# A helical minibinder against Hydra coiled-coil domain-containing protein 87

The starting design was a 69-residue minibinder that laid two helices across a largely helical surface of its target, coiled-coil domain-containing protein 87 from Hydra vulgaris.

Target sequence: MNEEQTKYISYLKEKKLELKNKHQQFQPGHWNPFCIFIDGLEQEKSLNDLLNVEAEHLNDKALISKLQDRLEQIWDSLKMSFQHRVAMTLKYYSVDIKIISEVVEAWEAVAELIVKRENVLLEIFAFEQLASDPGRFFEKGFQGSSEARMNEAKIRAKQNKDIVRLEKKICKLIQYIKQRFHDHVFYKDVNYQFKMKTDRLEMLNWLRIEKNTIINS

Starting binder sequence: MSEETKERIRALRNRVAAARITLKYLDRLRQKAESEEQRELAEEKMEMVGELGDAAALELQEILEREAS

Predicted complex (target, then binder):
Amino acid sequence: MNEEQTKYISYLKEKKLELKNKHQQFQPGHWNPFCIFIDGLEQEKSLNDLLNVEAEHLNDKALISKLQDRLEQIWDSLKMSFQHRVAMTLKYYSVDIKIISEVVEAWEAVAELIVKRENVLLEIFAFEQLASDPGRFFEKGFQGSSEARMNEAKIRAKQNKDIVRLEKKICKLIQYIKQRFHDHVFYKDVNYQFKMKTDRLEMLNWLRIEKNTIINS
Amino acid sequence: MSEETKERIRALRNRVAAARITLKYLDRLRQKAESEEQRELAEEKMEMVGELGDAAALELQEILEREAS
């Protein structure tokens, strides 16, 4: 090994240490832009396995460009930061079109379900704002508090059924992605398993703040 | 040439090809960057991928020169 190669290897080792230090500074539960690069350096054998494909399969520039377009749509749906998009490109842009296609298919499926779940959360939030307004019961033409409470219970039951069904499907896909690709699913750079556990508490806290703002205005 | 050497050559060629393709898609992200900070991040990662590809190409060249003698 000549002196130039020794210097280059030393440079790569120093770069790896710098990235580890930056990785340790990030908050738990939030996506860290340095973790995929660190894993790649420490797991060079795994990176080689992902890159071990025949080069002729990657000469189809049109197919590869279409896969990139689909991945960008996934990123937009999940509202991923630019830094996360760069990291995902580094991890998944292998020479094996079959593996890339599997990644894109799995992430499309989970992104679609996540967008649907986020829409149900917005509907629940809008409903609970309205249901929390006590002035509503005093409006003329209102059919009485007993009938309104029964209708609200039906709506809550449907919303709960919808969100539980979505969460079960999302959890299955998150586990598949973790097991198959050794990755986690994020929305707005927050781990989605974590977000699903905390969403109800965050919604209740926001509704409490909004109620206090109305009272004090 | 041994089967082990043939397999190493194939792996190195795949690494060089993957680096070239990764560079192309990082450049696509760089072109879509909305800030200088985003552009600099993409450029930093392009440099890193280029260095990894260069290391693979250098090892590949050494093996091919050795086997040609």

All structures and outcomes described here were computed, and none was confirmed by experiment.

On the binder's first helix, Y25, L26 and L29 met a mostly hydrophobic target surface that included I64, W75, F82, V86, T89 and Y93. Beside them, binder R28 formed salt bridges with target D69 and E72. From the second helix, Q38, L41, A42 and K45 covered target F82, Q83, V86 and L90. Each variant was compared with the parent sequence, meaning the best design at that point.

## Q38→F

Q38→F was predicted to weaken binding sharply. The binder's glutamine had rested against target F82, and phenylalanine kept that contact while also reaching Q83. Binder A17 gained contact with target L58 as well. Pairing two aromatic rings can look attractive, and these added contacts did not explain the loss.

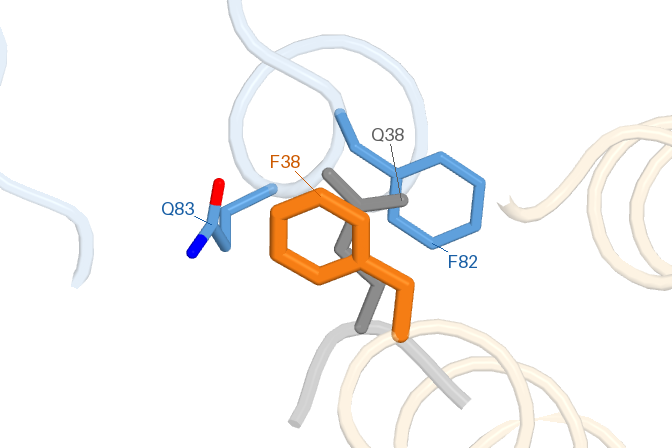
Q38→F beside target F82 and Q83, with the old side chain in gray, the new one in orange and target residues in blue. In every panel, a dashed line is a polar contact in that particular model; the text counts only contacts that most of the models share.

## L41→A

Shortening the side chain with L41→A weakened predicted binding. Leucine on the second helix had leaned against target Q83, whereas alanine only grazed it. A lone methyl group probably left too much of that space unfilled.

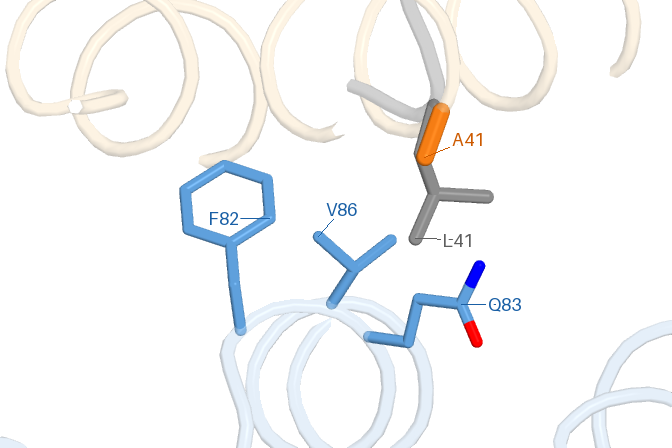
L41→A near target F82, Q83 and V86.

## Y25→V + Q38→W

Together, Y25→V + Q38→W were predicted to weaken binding. Binder Y25 had touched target I64, Q68 and Y93, and valine exchanged the I64 contact for T89. Tryptophan stayed on target F82, as glutamine had. The binder shifted, and its N14 lost a hydrogen bond to the backbone of target V53. The large ring at position 38 was a plausible cause, given the phenylalanine result, but valine may have contributed.

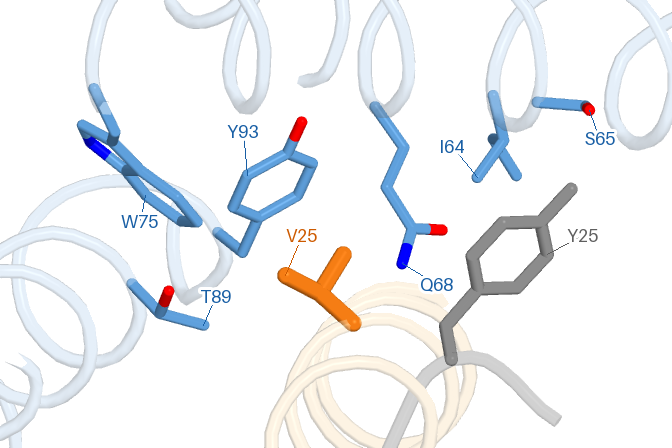
Y25→V among target I64, Q68, T89 and Y93.

## A42→I + E62→H

Predicted binding fell with A42→I + E62→H, both on the second helix. Isoleucine kept alanine's contact with target F82 and added V86. Binder E62 had only brushed target Q5, and histidine found no lasting partner. A branched side chain may have crowded a site suited to alanine, although the two substitutions were not tested apart.

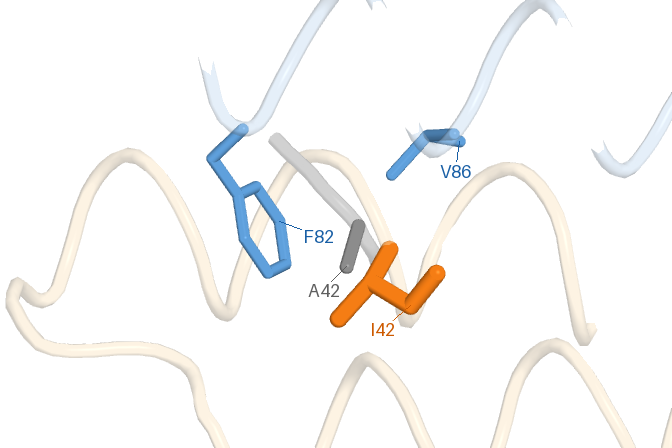
A42→I against target F82 and V86.

## Y25→I + K32→A + E51→S

The combination Y25→I + K32→A + E51→S was predicted to strengthen binding and became the parent sequence. In a shifted pose, isoleucine touched target Q68, T89 and Y93, giving up tyrosine's contact with I64. Alanine removed binder K32's salt bridge to target E72, and serine dropped binder E51's contact with target Y8, while binder R28 gained packing against target E72. An aliphatic side chain of this size may have fitted better beside target T89, but no single substitution could be credited.

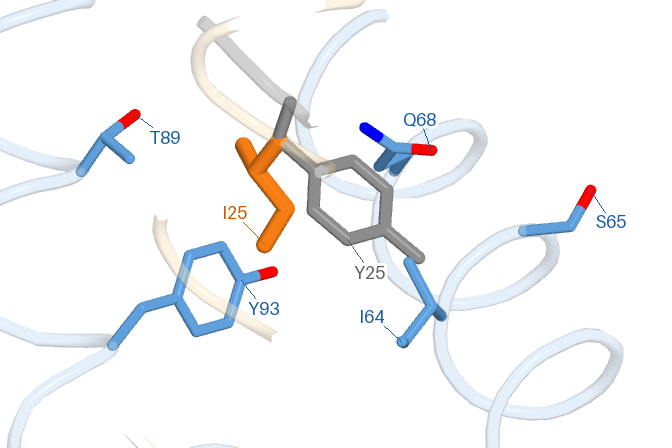
Y25→I with target I64, Q68, T89 and Y93.

## A18→F + I25→T

With A18→F + I25→T, modelled binding became weaker. On the first helix, alanine had touched target L50 and S94, whereas phenylalanine met L51, Y93 and S94. Threonine retained isoleucine's packing against target T89 and Y93 and formed hydrogen bonds to Q68 and Y93. Burying a hydroxyl group costs its interactions with water, so those bonds may have brought little net benefit. The added ring could also have been responsible.

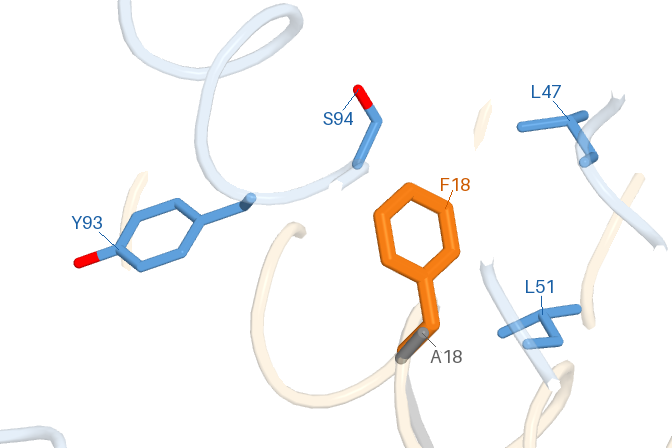
A18→F near target L47, L51, Y93 and S94, with the old binder laid onto the new pose.

## K24→A + S51→E

K24→A + S51→E strengthened predicted binding, and both were carried forward. Lysine had only skimmed target K61 and Q68. With alanine in its place, the binder's backbone formed a hydrogen bond to target Q68, and the restored glutamate at position 51 lightly touched target K16. The smaller residue may have let the first helix approach more closely, but the binder also adopted a different pose, which made any local explanation uncertain.

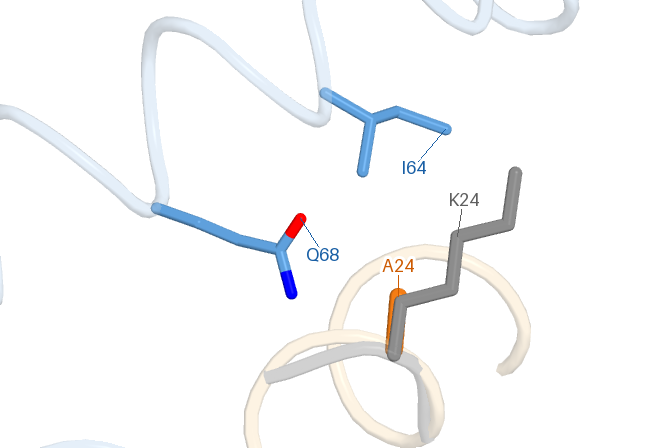
K24→A beside target I64 and Q68, with the old binder superposed on the new pose.

## D54→H + L58→F

The pair D54→H + L58→F was predicted to weaken binding. Binder D54 had lain loosely against target K16 and the stretch from F34 to I38, while binder L58 had packed against target L12 and K15. The pose moved, and neither replacement held a steady contact. This end of the second helix seemed to have lost its footing.

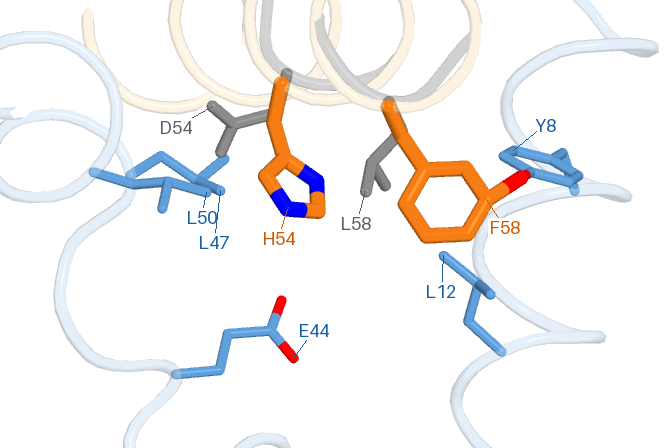
D54→H + L58→F with target Y8, L12, E44, L47 and L50, the old binder overlaid on the new pose.

## A24→G + R28→Y

A large drop in predicted binding followed A24→G + R28→Y. Arginine had formed a hydrogen bond with target Q68 and salt bridges with D69 and E72. In the different pose that resulted, tyrosine merely rested on target Q68, and glycine lacked alanine's backbone hydrogen bond to it. Both the missing positive charge and glycine's tendency to loosen a helix were plausible causes.

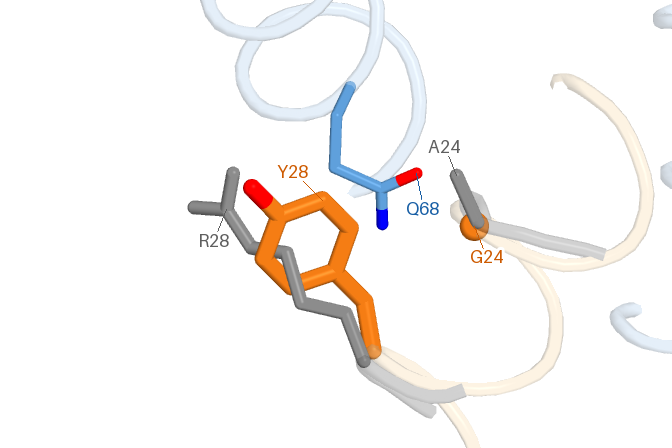
A24→G + R28→Y around target Q68, with the old binder laid onto the new pose.

## R28→F + Q38→Y

R28→F + Q38→Y was predicted to weaken binding greatly. Phenylalanine preserved arginine's packing against target Q68 and E72 but could supply neither its hydrogen bond nor its salt bridges. Tyrosine added target Q83 to the existing F82 contact. As the pose shifted, binder A24 lost its bond to target Q68, and binder L41 left target V86. The result was consistent with a preference for charge at position 28 and against rings at position 38.

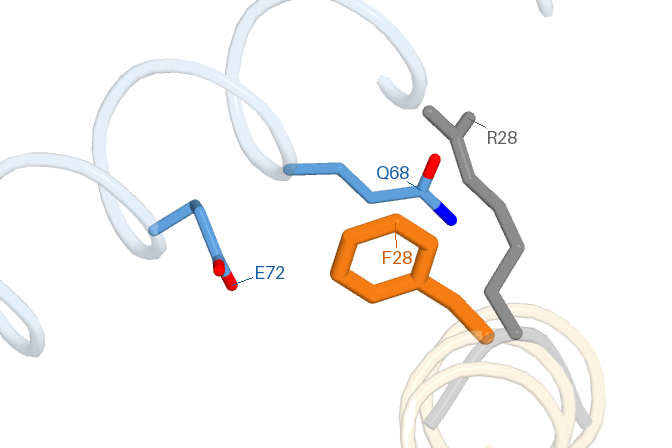
R28→F facing target Q68 and E72, with the old binder superposed on the new pose.

## L26→F

On its own, L26→F made predicted binding much weaker. Leucine on the first helix had touched target T89, while phenylalanine spread across V86, T89 and L90 and the binder moved. The rigid ring may have been too bulky to let the neighbouring side chains settle, despite its wider reach.

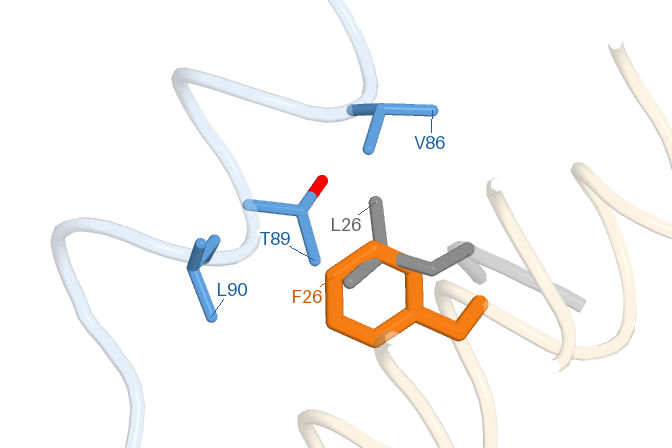
L26→F against target V86, T89 and L90.

## A18→M

A18→M was predicted to strengthen binding and joined the parent sequence. Alanine had scarcely reached target Y93, whereas methionine nestled against Y93, I97 and I100. With the accompanying shift, binder N14 formed hydrogen bonds to the backbone of target V95 and I97 and touched D96. The flexible, nonpolar side chain probably filled a hydrophobic patch while positioning the first helix beside the target's loop.

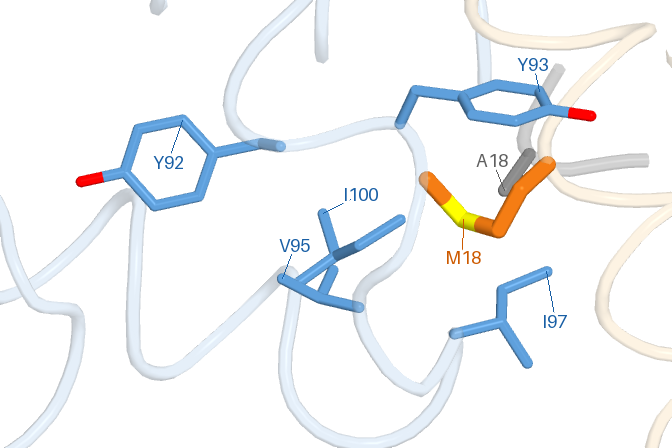
A18→M among target Y92, Y93, V95, I97 and I100.

## M18→W + K45→I + A57→V

Modelled binding was far weaker after M18→W + K45→I + A57→V. The binder docked differently, with tryptophan leaving methionine's patch for target L47, L50 and S94 and a hydrogen bond to the backbone of Y93. Isoleucine kept lysine's contact with target L90 but lost V86. Binder position 57 had no stable contact before or after, making the other two substitutions the likelier causes.

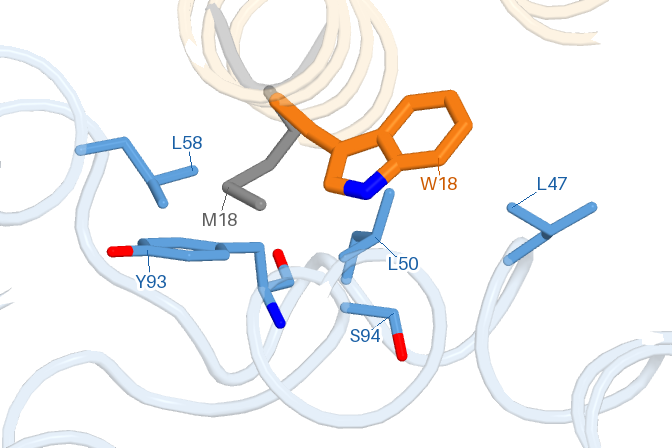
M18→W near target L47, L50, Y93 and S94, with the old binder overlaid on the new pose.

## M18→F + E59→D

M18→F + E59→D brought a steep loss of predicted binding. Phenylalanine retained methionine's partners and added target S94, V95 and D96. Aspartate formed a salt bridge with target K16, where glutamate had made no steady contact. However, the pose shifted and binder N14 lost its hydrogen bonds to target V95 and I97, suggesting that the ring had displaced a useful polar anchor.

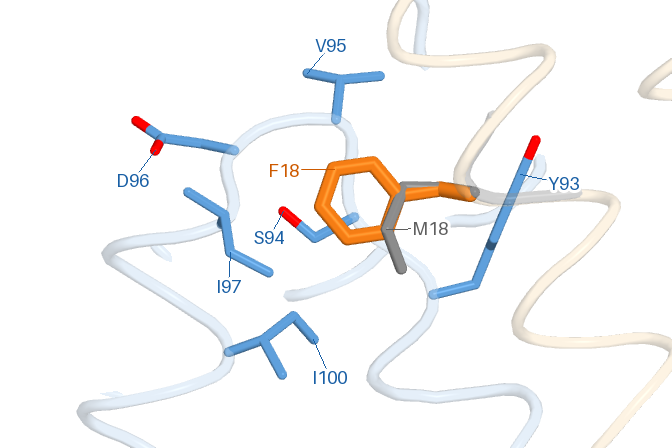
M18→F beside target Y93 through I97 and I100, with the old binder laid onto the new pose.

## L26→Q + A33→Y

The variant L26→Q + A33→Y was predicted to weaken binding severely. Leucine had contacted target T89, and alanine in the binder's loop had contacted target F82. The variant could not be placed reliably, so its contacts were unknown. A polar amide on a hydrophobic face or a large ring in the loop could each have disturbed the fit.

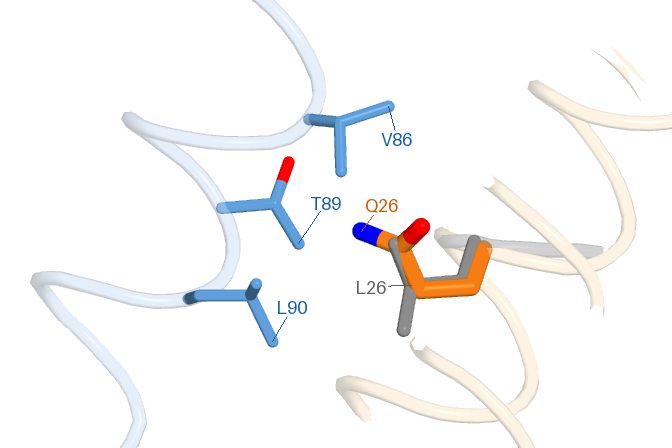
L26→Q near target V86, T89 and L90, with the variant laid onto the earlier design's pose.

## R20→K + Q38→E + D54→L

R20→K + Q38→E + D54→L left predicted binding about the same, and the parent sequence was retained. Lysine lost arginine's salt bridge to target D60. Leucine lost aspartate's salt bridge to target K16 and its hydrogen bond to the backbone of target I38. Glutamate, similar in shape to glutamine, stayed on target F82. The lost polar contacts were perhaps dispensable, or were offset in the shifted pose.

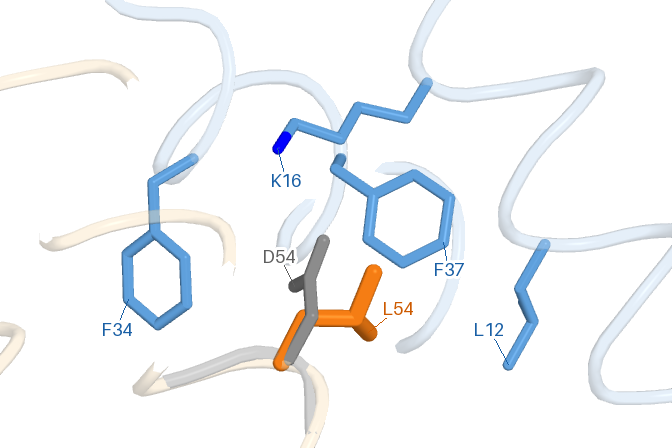
D54→L with target L12, K16, F34 and F37, the old binder superposed on the new pose.

## R13→K + R15→E

Little changed in predicted binding with R13→K + R15→E, which was not carried forward. Lysine brushed target L50, where arginine had lacked a partner. Glutamate kept position 15 against target Y93 and added a hydrogen bond to it, while a shift paired binder R10 with target D96. Competition from water may have limited the value of these polar contacts.

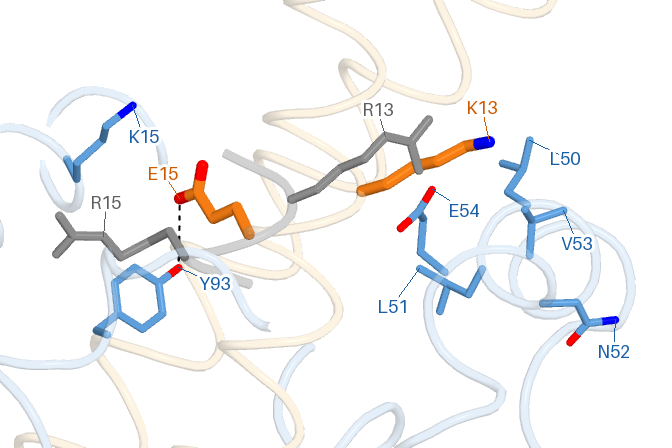
R13→K + R15→E with target K15, L50 through E54, and Y93.

## Q38→E + L52→K

Q38→E + L52→K was essentially neutral for predicted binding, so the parent sequence stood. Glutamate preserved the contact with target F82, and lysine lay against target Y93 as leucine had, plausibly through its hydrocarbon stem. In the shifted pose, binder A57 also reached target F37.

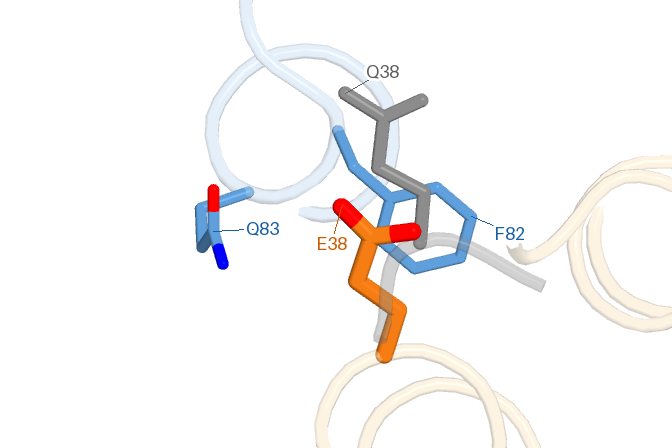
Q38→E beside target F82 and Q83.

## A18→M + K24→A + Y25→I + K32→A

The best design carried these four substitutions, with binder position 51 back at its original glutamate. It was predicted to bind far more strongly than the starting design, and its interface was modelled with confidence.

Final binder sequence: MSEETKERIRALRNRVAMARITLAILDRLRQAAESEEQRELAEEKMEMVGELGDAAALELQEILEREAS

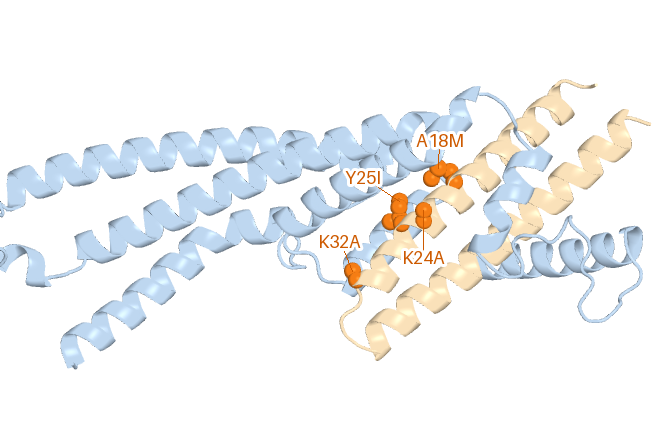
The final complex, with the target in pale blue, the binder in pale orange and side chains that differ from the start as orange spheres.

## What this target wants from a binder

The predictions favored nonpolar, non-aromatic side chains along the binder's first helix. Methionine at position 18, against target Y93, I97 and I100, was the only gain traced to a single substitution. Binder I25 and L26 continued that surface over target L71 and T89. Binder L29 covered target W75, F82 and V86, although it was never varied.

Polar anchors flanked this strip. The favored design had arginine at position 28 facing target Q68, D69 and E72, a small alanine at 24 beside target Q68, and asparagine at 14 bonded to the backbone of target V95 and I97. On the second helix, the predictions favored leucine at 41, probably alanine at 42, and glutamine or glutamate at 38, all around target F82. Binder positions 13, 15, 20 and 52 tolerated the combinations tried.

The predictions argued chiefly against added aromatic bulk. Phenylalanine alone sharply weakened predicted binding at binder positions 26 and 38, and every combination with a ring at 18 or 28 also fared worse. Variants with polar residues at 25 or 26 were disfavored too, though they carried other changes. Side chains matched in size and charge to their site generally did better than those that simply touched more of the target.